The target was an acyl carrier protein from Gammaproteobacteria, a member of the family of small proteins that ferry growing acyl chains between enzymes.

Target sequence: MNTVHEAKIKQIVAKVLGVNAEEIRNHENFVEAYGADSMSGIEILAGIEGAFQVRVDEAYLPQIISVDSILGFIHETLPAAECA

The binder was an 85-residue helical minibinder with this starting sequence: SEGEEEYFARKLAEFRRRLRGAAEEPDPRKVRGIIDEVREGLEEVQRELRELERRDPRLGRRLERKARSSVRELELFLKLLEAQQ

Computed backbone of the complex, before any changes:
Amino acid sequence: MNTVHEAKIKQIVAKVLGVNAEEIRNHENFVEAYGADSMSGIEILAGIEGAFQVRVDEAYLPQIISVDSILGFIHETLPAAECA
Amino acid sequence: SEGEEEYFARKLAEFRRRLRGAAEEPDPRKVRGIIDEVREGLEEVQRELRELERRDPRLGRRLERKARSSVRELELFLKLLEAQQ
């Protein structure tokens, strides 16, 4: 179940939220589980843009809720067979 | 130079603080005011970076690169707050 995309996302999220990547569970809501605030989602999105070398439409900001939601949005936005 | 780098970093940090405050502000008129002020300030910073690049291309490009992530974050934050209006 762990992918290169999942690992990259967890490292970004861990850095932004100040937690260990190993503590992050894919289904957990960042606000409820880790105390994320309004800026956290923006920082995560910008981190994703840098790590995946893409530009992400701001319409996806509401989907920056959990690792699972990010994985889903990444698969919608990026070619599924490609990894940066 | 160090002074110019500090100036841009300080301006961007202040914009971030103001938008965080707007995100918690219940009065939509106050939120709109903050959005407009930060948008204008961010545009001014970007103009200042372009002017610096014309005068000192190496320094200007370096500072633009250093500011790039923060500018992108602020643009996204502005769009988020505007969508909530």
């Amino acid at each position: 179940m762990n992918t290169v995309h999942e690992a990259k996302i967890k490292q970004i999220v861990a850095k932004v939220l100040g937690v260990n990547a190993e503590e992050i569970r894919n289904h957990e809501n960042f606000v409820e589980a880790y105390g994320a605030d309004s800026m956290s989602g923006i920082e995560i999105l910008a981190g994703i843009e840098g790590a995946f070398q893409v530009r992400v439409d701001e319409a996806y900001l509401p989907q920056i809720i959990s690792v699972d939601s990010i994985l889903g949005f990444i698969h919608e936005t990026l070619p599924a067979a490609e990894c940066a | 130079s160090e002074g110019e780098e500090e100036y841009f970093a300080r301006k961007l940090a202040e914009f971030r603080r103001r938008l965080r405050g707007a995100a918690e502000e219940p009065d939509p008129r106050k939120v709109r005011g903050i959005i407009d002020e930060v948008r204008e300030g961010l545009e001014e910073v970007q103009r200042e970076l372009r002017e610096l690049e014309r005068r000192d291309p190496r320094l200007g490009r370096r500072l633009e690169r250093k500011a790039r992530s923060s500018v992108r974050e602020l643009e996204l934050f502005l769009k988020l707050l505007e969508a909530q209006q």

The site was largely helical. It combined the target's nonpolar M39, I42, L45, A46 and V56 with the acidic D37, E43, E49, D57 and E58, and the binder faced it with its first and third helices. All structures and binding effects described here were computed, and none was measured.

The first candidate was R16K/E73A. The binder's R16 had rested on target M39, while its E73 lay against target I42, E43 and A46. Per the model, binding moved upward relative to the starting sequence, and this became the working design. K16 only grazed E43, and A73 sat against it. Removing an acid from beside E43 plausibly relieved repulsion, although the two mutations were not separated here.

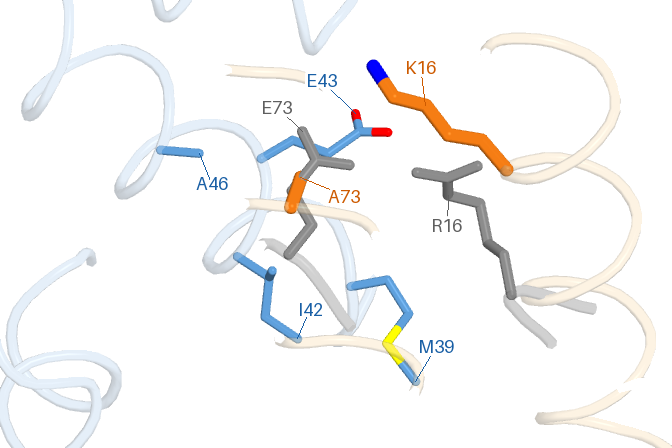
R16K/E73A is shown near target M39, I42, E43 and A46, with old side chains in gray, new ones in orange and target residues in blue. In every panel, a dashed line is a polar contact in that particular model; the text follows the consensus of the predictions, so the two can differ.

K16M/L76H replaced the lysine at the edge of target E43 and a leucine that touched target I42 and E58. Introducing the pair lowered predicted affinity, and it was set aside. The model could not place this binder reliably. Losing a positive charge or putting a polar ring against I42 could each have been responsible.

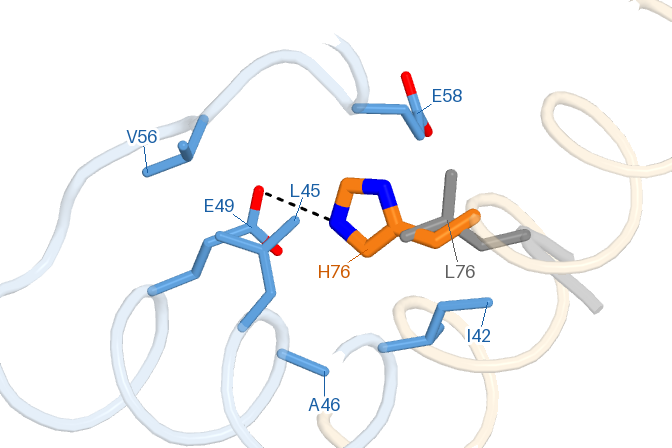
L76H is shown with target I42, L45, A46, E49, V56 and E58.

R32Q/I34V/A67F altered binder residues that had no lasting contact with the target. With these in place, the binder was predicted to roughly match the working design, which was retained. The new side chains also stayed clear of the target, and the loss of contact between binder L76 and target E58 had little apparent cost.

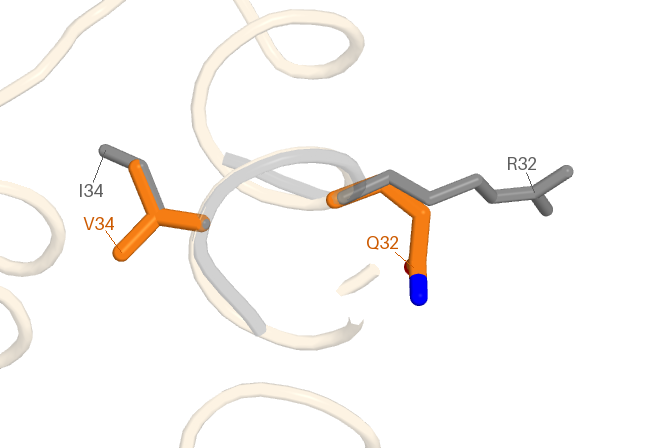
R32Q and I34V are shown with the old binder laid onto the new pose and no target residue close enough to draw.

L76P returned to the leucine that lay against target I42 and E58. It seemed in the model to diminish affinity severely and was dropped. No dependable binding pose emerged, probably because proline both removed the leucine's nonpolar reach and disturbed the third helix.

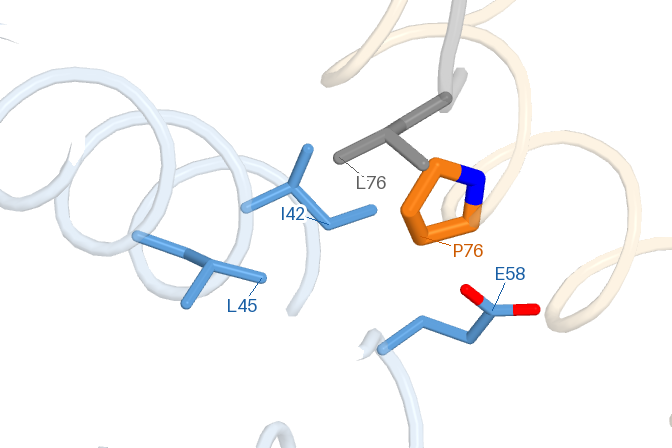
L76P is shown with target I42, L45 and E58.

A13E/R32Q/E64A also changed binder positions without stable target contacts. In this variant, the predicted hold on the target was stronger, and all three mutations entered the working design. Q32 and A64 remained off the interface, while E13 came near target E43, a like charge. These contacts did not explain the gain.

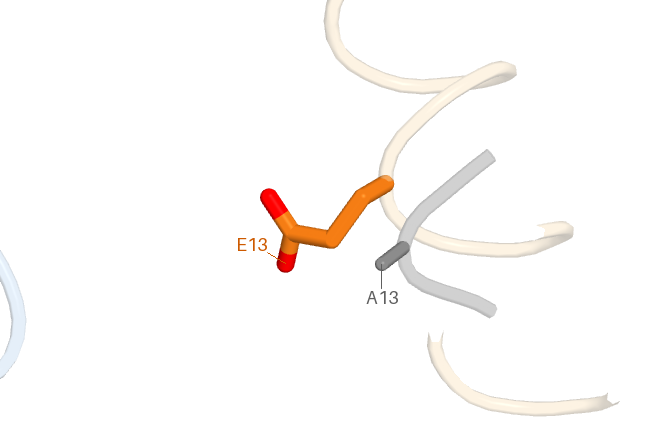
A13E is shown with no target residue close enough to draw.

R20I/R72Y/L76A replaced residues across the interface. Binder R20 had formed salt bridges with target D37 and E43 and touched M39. Binder R72 had paired with target E49, touched A46 and hydrogen-bonded to the V56 backbone, while L76 met target I42 and E58. The combination tended to worsen modelled binding greatly and was rejected. It had no trustworthy pose, presumably because so much charge pairing and packing disappeared together.

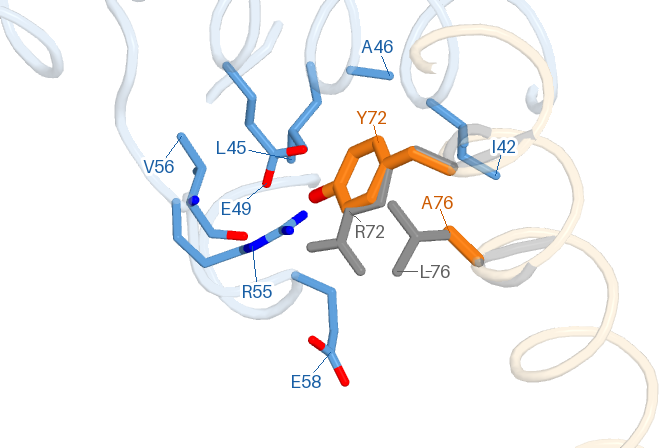
R72Y and L76A are shown on the earlier design's pose, with target residues including I42, A46, E49, V56 and E58.

K16E reversed the charge of a lysine that, in the current working design, lay on target M39 and formed a salt bridge with E43. Computed binding moved sharply downward, so the lysine stayed. E16 still reached M39 but now set an acid beside E43, suggesting that attraction had given way to repulsion.

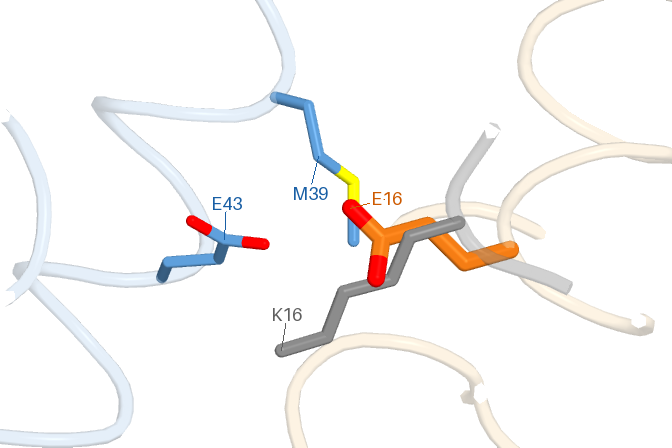
K16E is shown with target M39 and E43.

A73L enlarged the alanine that sat against target I42 and E43. Introducing it lowered predicted affinity by a wide margin, and it was not kept. The model found no convincing placement for the binder. The third helix probably approached the target too closely here to accommodate leucine.

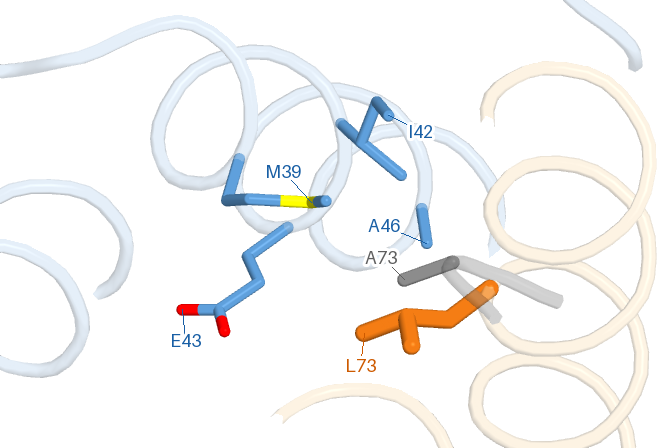
A73L is shown with target M39, I42, E43 and A46.

A73I/K79N/L80P changed the same alanine, along with binder K79, which paired with target E58, and binder L80, which touched target I42. With these mutations, the binder was predicted to underperform the working design badly, and they were discarded. The pose was again uncertain. Crowding at position 73, a lost salt bridge and a proline within the helix were all plausible causes.

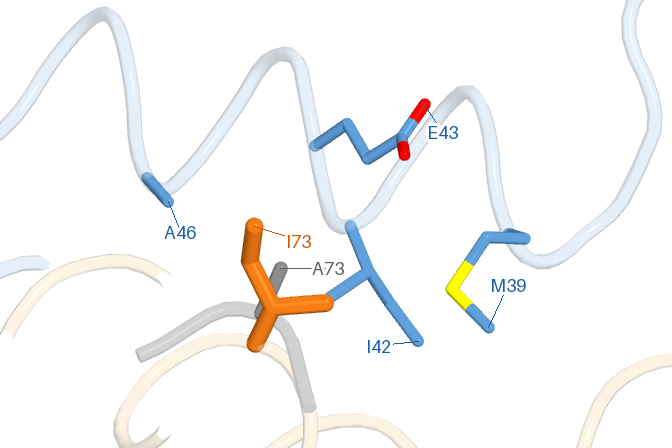
A73I is shown with target M39, I42, E43 and A46.

L74W/L76F put aromatic rings in place of L74, which just brushed target M39, and L76, which met target I42 and E58. The pair seemed to diminish modelled affinity and was not adopted. W74 lay on M39 and E43, and F76 on I42, A46 and V56, but binder R20 lost its salt bridge to E43. The added bulk may have gained packing at the expense of charge pairing.

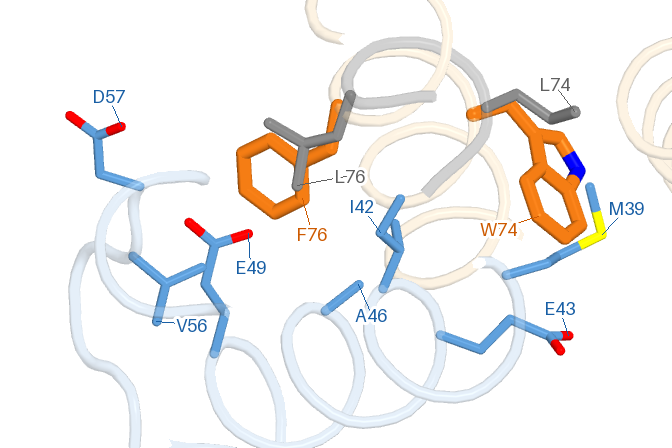
L74W/L76F is shown with target residues including M39, I42, E43, A46 and V56.

E4P/R72K altered a glutamate away from the interface and the arginine that engaged target A46, E49 and the V56 backbone while lying near target R55. In this variant, the computed hold was stronger, and both mutations were carried forward. P4 made no steady contact. K72 preserved the salt bridge and hydrogen bond, packed against V56 and was no longer close to R55, while binder L76 and L80 picked up target D57 and E58, respectively. Reduced repulsion from R55 may have helped, though a contribution from E4P could not be excluded.

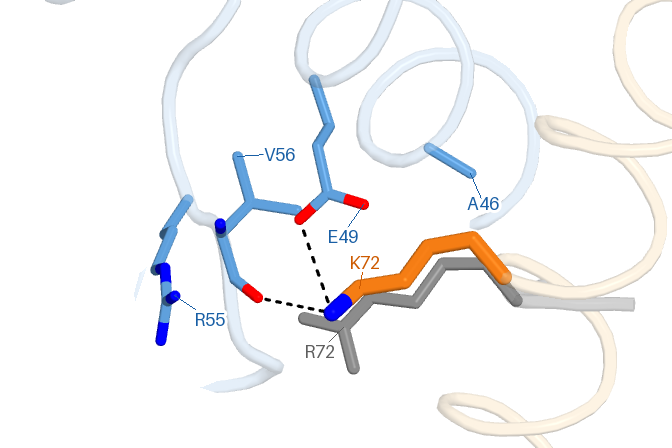
R72K is shown with target A46, E49, R55 and V56.

L59E placed an acid at a third-helix position that had no persistent contact with the target. It tended to improve predicted binding and joined the working design. E59 did not engage the target either, although binder F77 gained contact with target S38. The effect was presumably indirect, and its cause remained unclear.

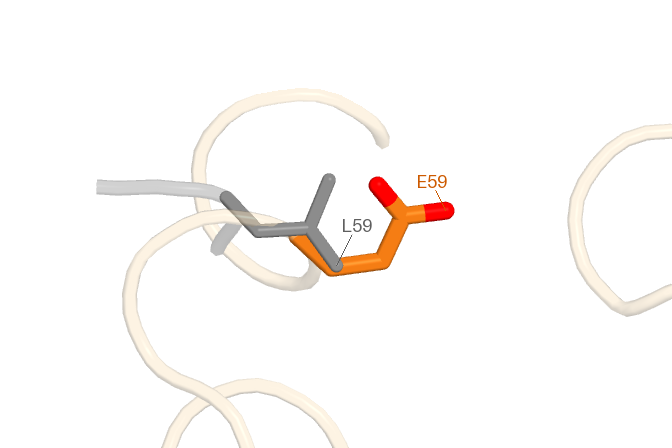
L59E is shown with no target residue close enough to draw.

K16R restored the original arginine in place of the lysine on target M39 and E43. Per the model, binding moved steeply downward, and the lysine was retained. R16 kept the M39 contact and the salt bridge but did not pack against E43, while binder A73 lost target I42 and binder F77 lost target S38. Positive charge alone was apparently insufficient, and the larger head group may have shifted the binder.

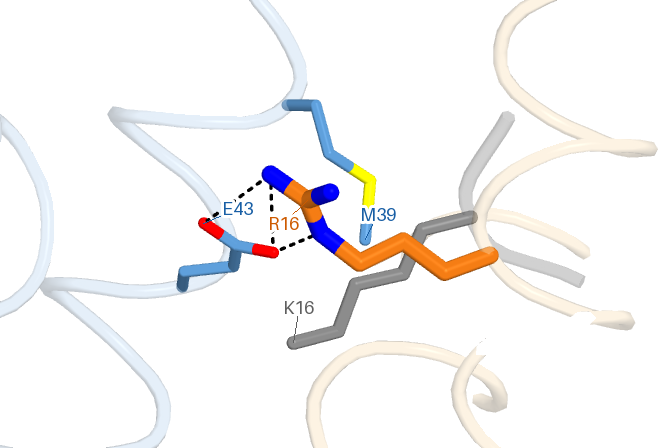
K16R is shown with target M39 and E43.

K16E was then tested on the updated working design, where the lysine still touched target M39 and paired with E43. Introducing it again lowered predicted affinity greatly, and it was rejected. E16 remained on M39 next to the like-charged E43, and binder F77 lost target S38, consistent with the repulsion inferred earlier.

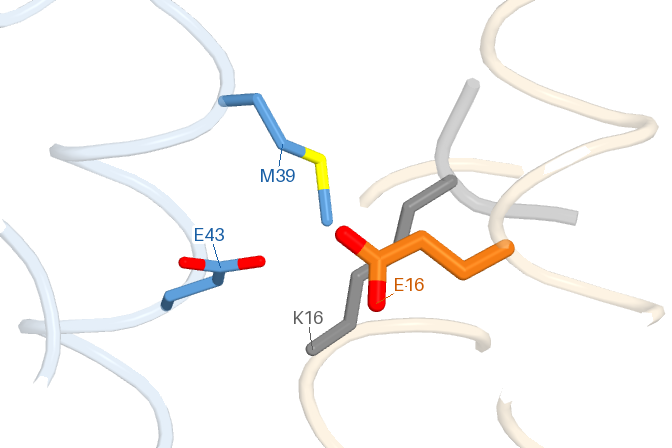
K16E is shown in the updated design with target M39 and E43.

K72E/K79R changed the binder lysines that formed salt bridges with target E49 and E58, respectively. With both in place, the binder was predicted to fall far short of the working design, which stood. E72 faced E49 with a like charge, and R79 only skimmed target V56 and E58. Both salt bridges were gone, which probably accounted for the loss, although each mutation's share was unknown.

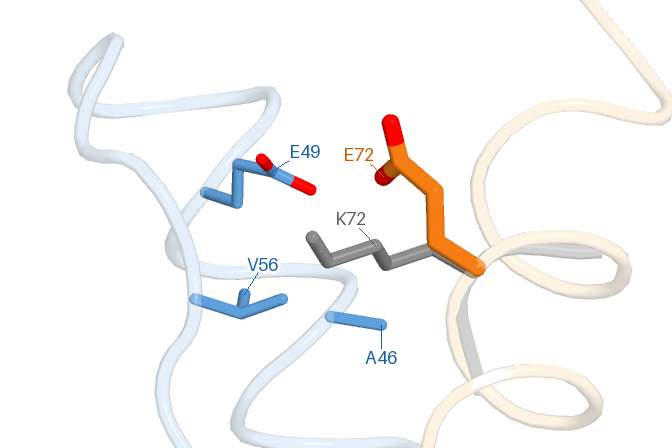
K72E is shown with target A46, E49 and V56.

F77W enlarged the ring that covered target S38, M39 and I42. It seemed to diminish computed affinity and was set aside. W77 reached the same residues, but binder A73 lost contact with I42, suggesting that tryptophan fitted less well and eased the helix away.

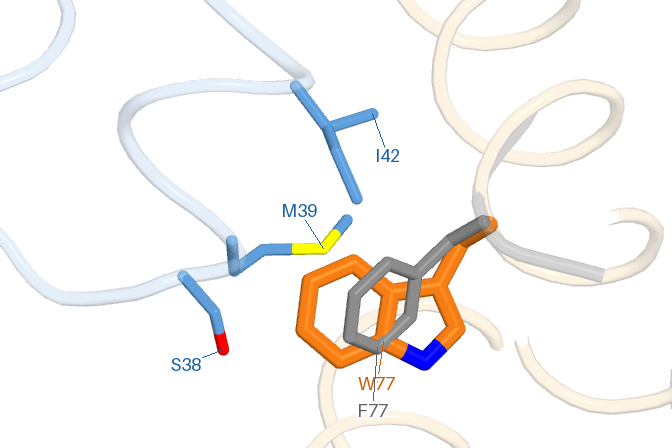
F77W is shown with target S38, M39 and I42.

L76R introduced a charge where leucine had touched target I42 and D57. In this variant, the predicted hold was much weaker, so the leucine remained. R76 still met I42 and formed salt bridges with target E49 and E58, but binder K72 stopped packing on A46 and E49, and binder K79 stopped packing on E58. The arginine may have competed for acids that already had partners while suiting I42 less well than leucine.

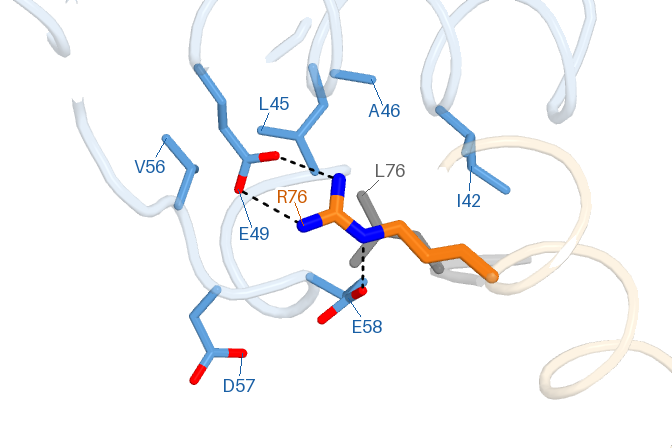
L76R is shown with target residues including I42, E49, D57 and E58.

K16R/V45F/F77V changed the lysine on target M39 and E43, a valine outside the interface, and the phenylalanine on target S38, M39 and I42. The set tended to worsen modelled binding markedly and was not kept. R16 paired with E43 without packing on it, F45 made no steady contact, V77 missed S38, and binder R20 lost its salt bridge to E43. Since K16R alone had been very costly in the model, the effects of the other two could not be judged.

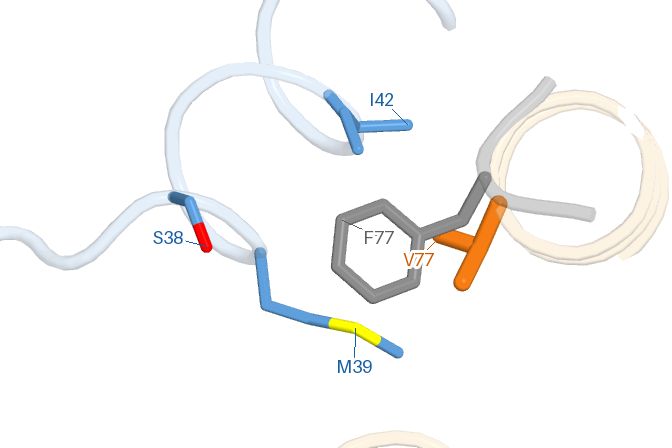
F77V is shown with target S38, M39 and I42.

K72I removed the charge from the lysine that lay on target A46 and E49 and paired with the latter. Predicted binding moved far downward, and the working design was unchanged. I72 touched both residues but could form no salt bridge, and binder L80 lost target E58. Packing apparently could not substitute for charge at this position.

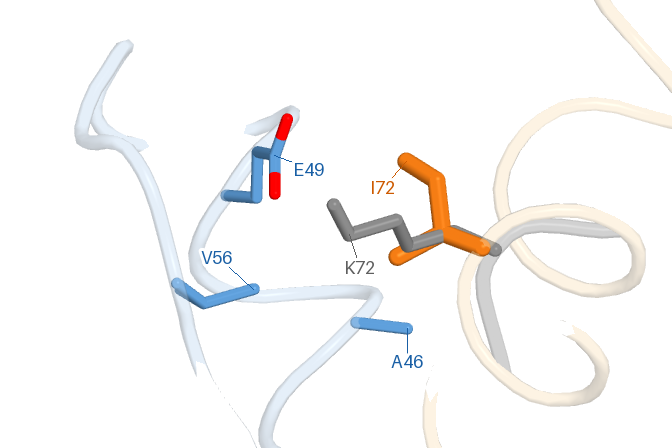
K72I is shown with target A46, E49 and V56.

The best design overall was the one completed by L59E, carrying E4P/A13E/R16K/R32Q/L59E/E64A/R72K/E73A. It was predicted to bind far better than the starting design, with a confidently modelled interface.

Final sequence: SEGPEEYFARKLEEFKRRLRGAAEEPDPRKVQGIIDEVREGLEEVQRELRELERRDPREGRRLARKARSSVKALELFLKLLEAQQ

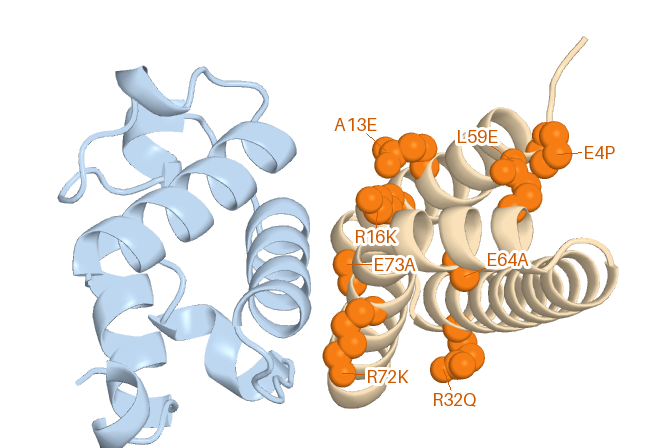
The whole final complex is shown with the target in pale blue, the binder in pale orange and side chains that differ from the start as orange spheres.

Taken together, the predictions favored a closely fitted nonpolar core bordered by positive charges. On the binder, the core comprised a small alanine at 73 against target I42 and E43, leucine at 76 on target I42, and phenylalanine at 77 across target S38, M39 and I42. Around it, they favored lysine specifically at 16 for target E43, and a basic residue at 72 for target E49, with lysine in the best design. Binder R20, paired with target D37 and E43, and binder K79 and L80, beside target E58, completed the interface, although none was mutated alone. Several gains also came from mutations away from the site, for reasons the contacts did not reveal. The predictions argued against an acid or arginine at 16, loss of the positive charge at 72, bulk at 73, tryptophan at 77, arginine at 76 and proline in the contacting stretch of the third helix.